# Fitting a helical minibinder to a DUF892 family protein

How does a small protein grip a surface that is partly oily and partly charged? Our target, a DUF892 family protein from Bacteroidota, posed that problem at a mostly helical site where leucine, methionine and isoleucine lay beside aspartate and lysine. Covering nonpolar groups is generally favorable, but polar groups stripped of their water need new partners.

Target sequence: MDINALRKKELSNLYAIFKQSNNYFNKAAISFLTDKNQLMLTYFIKFSGELQENITLLLNDLSINPGNTKDAIVQEITENLNEIIRMNIQSEVMEIGYLMSVNRLMGYQIANLENLSFFRNGDEKLEALIEATEEFKNIQQSIF

Starting minibinder, 78 residues: GKEEIRRRVQRVKDNMGSYTKDEALQEMAAVIRAAQHDEEVGKDWQFVASVLAQLDDAYEKRFGEGPTRPLLEVIEQN

Every structure and every effect on binding here was a computational judgment, and none was measured. Each variant was made from the best design up to that point, the parent sequence, and compared with it.

## Helices 3 and 4 across the target's L39

We begin on binder helix 4 with I75V. The isoleucine lay against the target's D35, K36 and L39. Against the target, I75V made for a better predicted binder. Valine touched the same residues, so the contacts did not explain the gain. The mutation was carried forward.

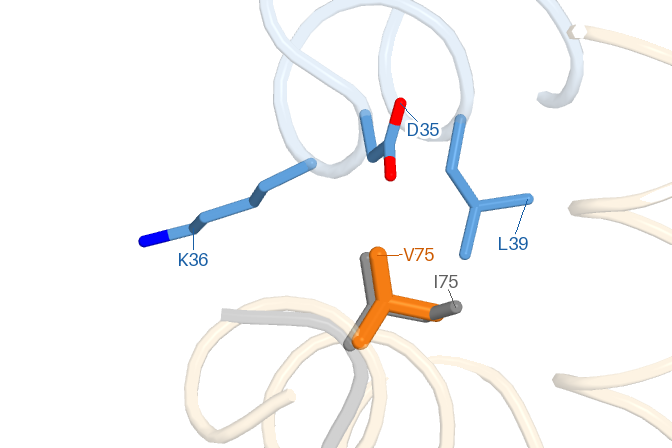
I75V beside target D35, K36 and L39, with the old side chain gray, the new one orange and target residues blue. In every panel, a dashed line is a polar contact in that particular model; a bond that most other predictions lack is treated as absent in the text.

On the same helix, R69S was paired with L72I. The arginine had hydrogen-bonded to the backbone of target Q141, and the leucine had covered target L39, M40 and I143. In this variant, predicted binding was weaker than in the parent sequence. Serine bonded to the backbone of target S142 instead, and isoleucine added target K36 and Y43, while binder V75 lost touch with that lysine. Either mutation could have been responsible.

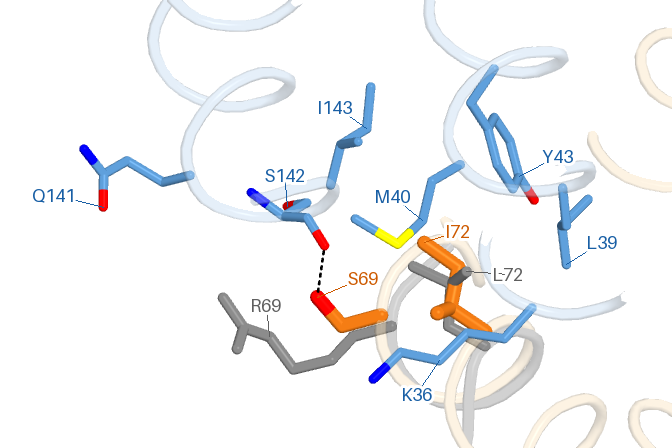
L72I and R69S among target K36, L39, M40, Y43, Q141, S142 and I143.

On helix 3, L52F replaced a leucine nestled among target L39, T42, Y43 and K46. The model said L52F greatly weakened the interface. Phenylalanine kept only target L39 and T42, and binder R33, A49 and D56 also lost contacts. The rigid ring probably fitted poorly enough to disturb its neighbors.

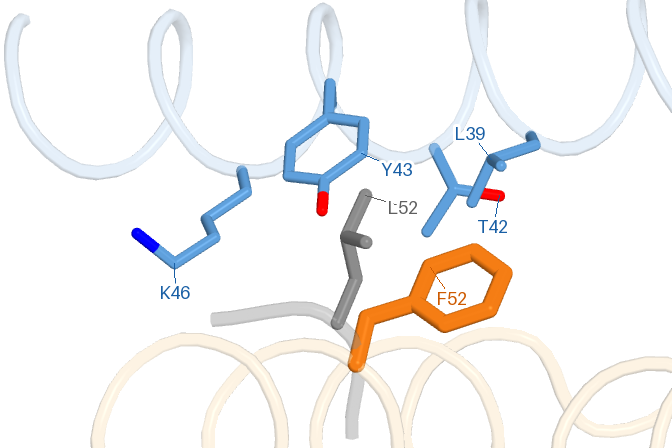
L52F with target L39, T42, Y43 and K46.

Next came A53E with R69N. The alanine, on helix 3, had rested against target K46, and the arginine had reached the backbone of target Q141. The variant showed sharply reduced binding in the prediction. It could not be placed reliably on the target, so there were no new contacts to interpret. Offering a nearby lysine an opposite charge was evidently no guarantee of success.

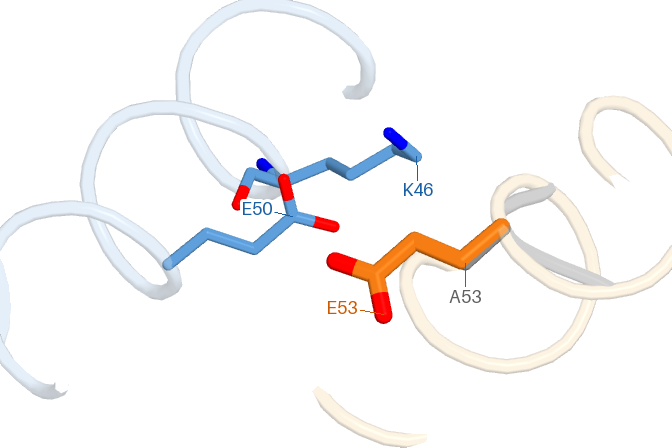
A53E near target K46 and E50, with the variant laid onto the parent's pose.

## Helix 2 at the target's D35, and the neighboring helices

H37F changed a helix 2 histidine that both touched and hydrogen-bonded to target D35. If H37F was introduced, binding was expected to weaken severely. Phenylalanine still touched the aspartate but could not donate a hydrogen bond, which likely left a charge against a nonpolar ring.

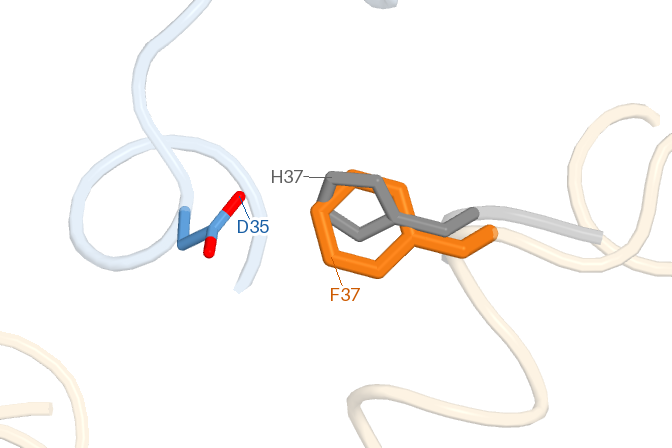
H37F beside target D35.

L52E and R69L together replaced the leucine among target L39, T42, Y43 and K46 and the arginine at the backbone of target Q141. The pair made for a far worse binder in the model. No dependable arrangement emerged. Burying a carboxylate at binder position 52 was a plausible cause, although leucine at 69 also lacked the arginine's hydrogen-bonding groups.

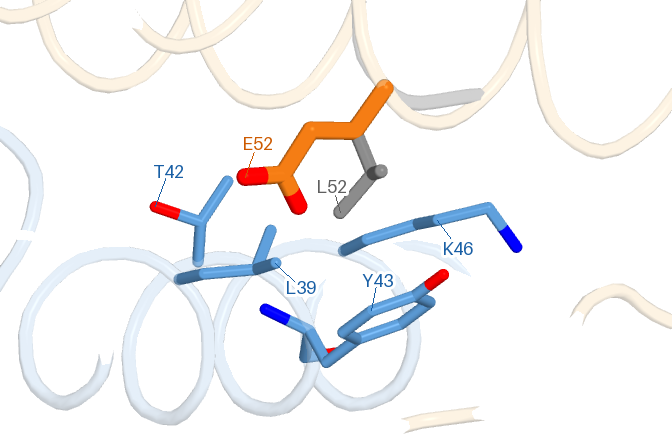
L52E among target L39, T42, Y43 and K46, with the variant laid onto the parent's pose.

A49S altered a helix 3 alanine touching target K46, while L72Q altered the leucine over target L39, M40 and I143. Here the computed hold on the target was much weaker than in the parent sequence. Serine kept its contact, but glutamine retained only target M40, and binder R69 lost its hydrogen bond. A polar amide on a nonpolar patch seemed the likelier culprit, though it was not tested alone.

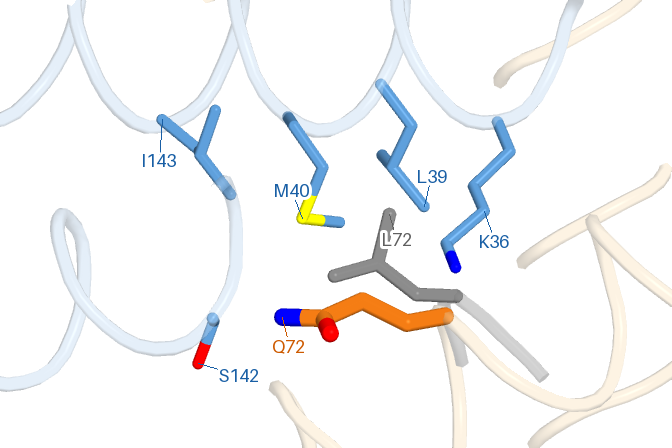
L72Q with target K36, L39, M40, S142 and I143.

D56E lengthened a helix 3 aspartate that leaned on target Y43 and hydrogen-bonded to it. The model said this weakened the interface. Glutamate preserved those interactions, but binder L71 lost contact with the same tyrosine. Perhaps the extra methylene upset the packing around the ring.

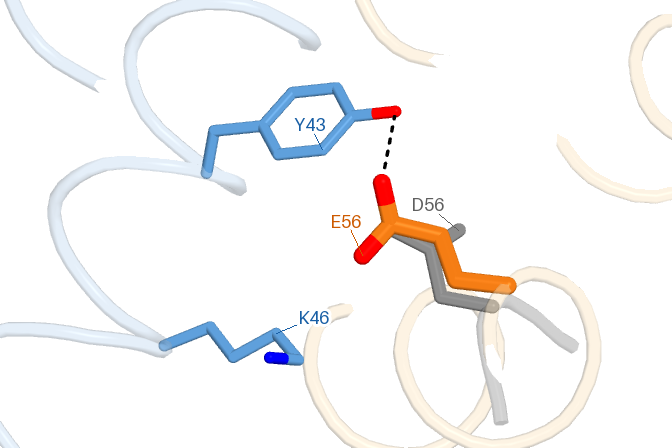
D56E near target Y43 and K46.

A49K put a long, positive side chain where alanine had touched target K46. This variant showed reduced predicted binding. The lysine reached target I45 as well as K46, but bringing like charges together may have cost more than the added contact returned.

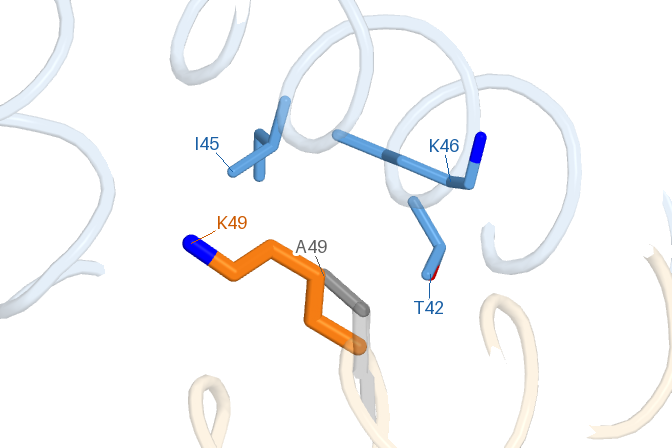
A49K with target T42, I45 and K46.

I32Y and L72F brought in aromatic rings. The isoleucine, on helix 2, had touched target L39, and the leucine had touched target L39, M40 and I143. With both introduced, binding was predicted to fall steeply. Each ring kept those partners, and tyrosine added hydrogen bonds to the backbone of target D35 and L39. However, binder H37 lost its packing against target D35, and binder L52 lost target K46, suggesting crowding by one ring or both.

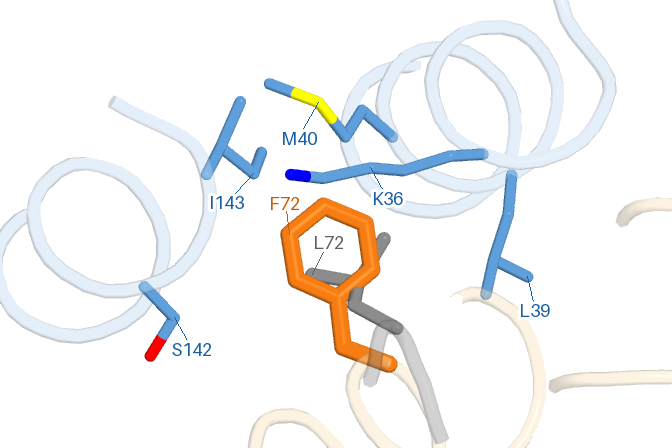
L72F among target K36, L39, M40, S142 and I143.

H37T returned to the histidine bonded to target D35. Against the target, it made for a worse modelled binder. Threonine held no lasting contact, probably being too short for its hydroxyl to reach, and binder W45 lost touch with target I45.

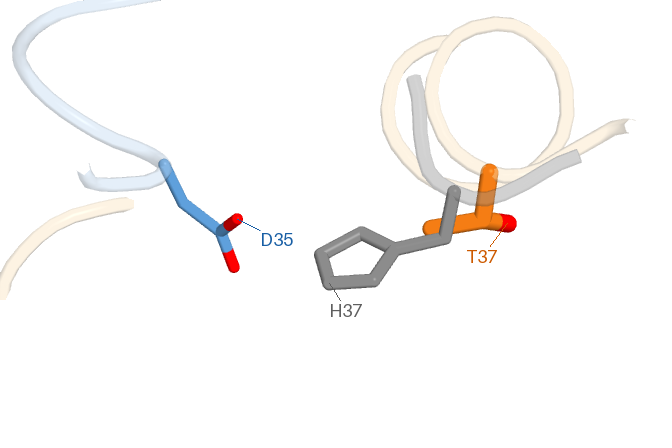
H37T beside target D35.

H37Y replaced that same partner of target D35, together with T68V, at a helix 4 threonine lying against target Y43 and S142. In this variant, predicted binding was about as strong as in the parent sequence, which was retained. Tyrosine touched and hydrogen-bonded to the aspartate, while valine kept only target Y43. Although the pairing blurred the comparison, the variants at binder position 37 all fitted a preference for a donor with enough reach.

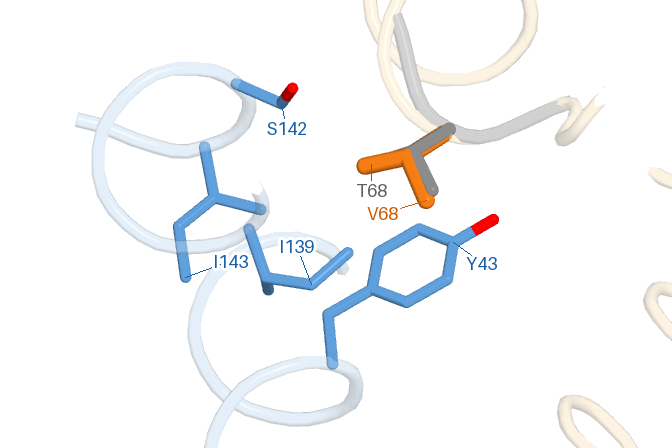
T68V with target Y43, I139, S142 and I143.

## The nonpolar patches at the target's L39 and I30

L71V shortened a helix 4 leucine that spanned target L39 and Y43. The model said it weakened the interface drastically. The binder's placement became uncertain, leaving no contacts to explain why. Valine may have lacked the reach, and its branching near the backbone also suits helices less well.

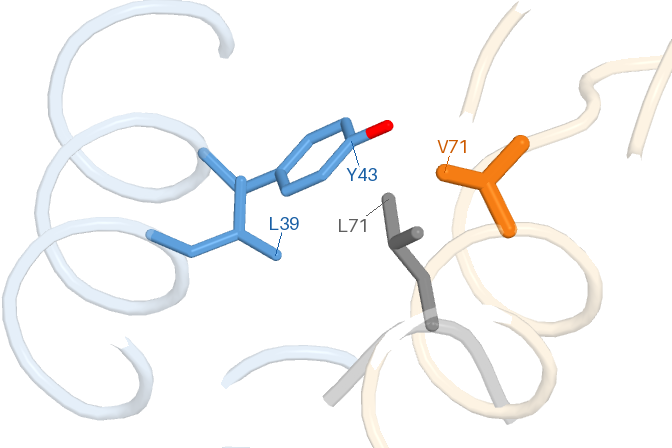
L71V beside target L39 and Y43.

I32M came with G66P. The isoleucine had touched target L39, whereas the glycine sat in a loop with no consistent target partner. The variant showed improved predicted binding and became the parent sequence. Methionine still touched target L39, proline made no stable contact, and binder Q36 gained a hydrogen bond to target T42. Flexible methionine may have fitted better, or proline may have stiffened the loop, but their contributions could not be separated.

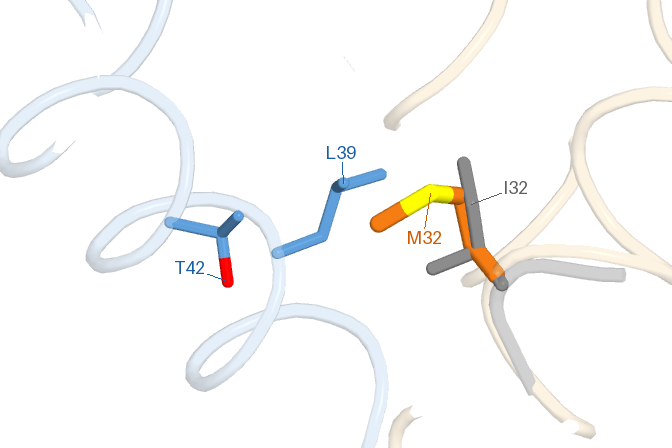
I32M near target L39 and T42.

On helix 3, W45L replaced a tryptophan that lay against target I30 and I45 and hydrogen-bonded to the backbone of target A28. If W45L was introduced, binding was expected to improve, and the mutation was carried forward. Leucine gave up the hydrogen bond but nestled against target A28, I30 and I45. A snugger nonpolar fit apparently outweighed that loss.

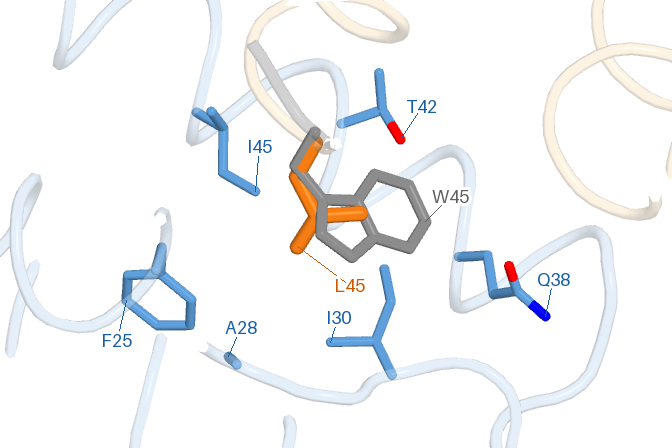
W45L among target F25, A28, I30, Q38, T42 and I45.

L71R and E76V changed helix 4, where the leucine had spanned target L39 and Y43 and the glutamate had formed a salt bridge with target K36. Together they made for a far worse predicted binder. The model found no trustworthy placement. Adding charge to a nonpolar contact, removing the salt bridge, or both could have accounted for it.

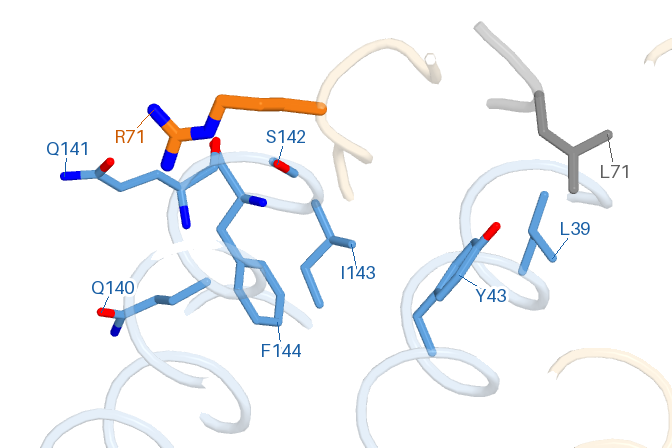
L71R near target L39, Y43 and Q140 through F144, with the variant laid onto the parent's pose.

L45P replaced the leucine now resting against target A28, I30 and I45. In this variant, computed binding was far weaker than in the parent sequence. Proline kept no regular contact, and the binder shifted on the target. Lacking a backbone amide hydrogen, proline may have distorted helix 3 as well as uncovering the patch.

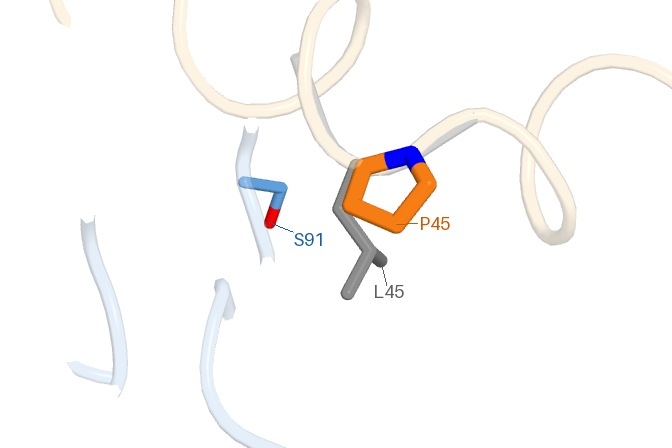
L45P with target S91, the parent binder laid onto the new pose.

## The whole interface

The best design carried I32M, W45L, G66P and I75V. It was predicted to bind far better than the start, with a confidently modelled interface.

Its sequence: GKEEIRRRVQRVKDNMGSYTKDEALQEMAAVMRAAQHDEEVGKDLQFVASVLAQLDDAYEKRFGEPPTRPLLEVVEQN

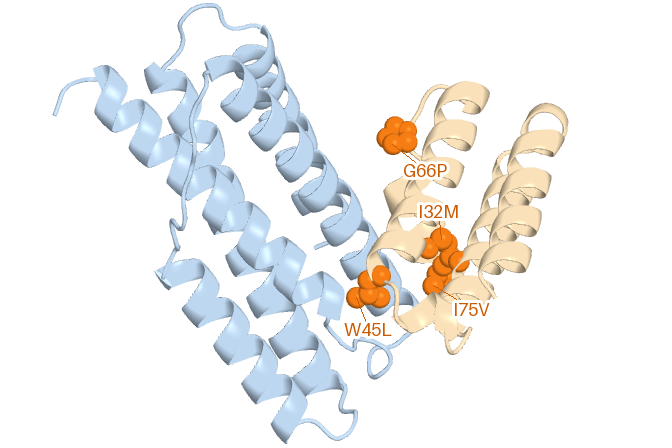
The final complex, with the target pale blue, the binder pale orange and side chains that differ from the start as orange spheres.

So what did this target want? The predictions favored nonaromatic, nonpolar side chains around target L39, supplied by binder M32, L52, L71, L72 and V75, with leucine at binder position 45 covering target A28, I30 and I45. They also favored keeping binder A49 and A53 beside target K46, and accepted proline in the binder's loop at 66, although positions 32, 53, 66 and 72 were changed only in pairs.

Around that core, the favored design matched polar groups by charge and reach. Binder H37 and R33 met target D35, binder D56 met target Y43, and binder E76 met target K36. Binder Q36, Q46 and R69 hydrogen-bonded to the target's T42, N26 and Q141 backbone, respectively.

The predictions argued against an aromatic ring at binder position 52, a shorter side chain at 71, a longer acid at 56, lysine at 49, proline at 45, and a residue at 37 unable to hydrogen-bond to target D35. Less directly, the paired mutations warned against charged or polar side chains in the nonpolar core.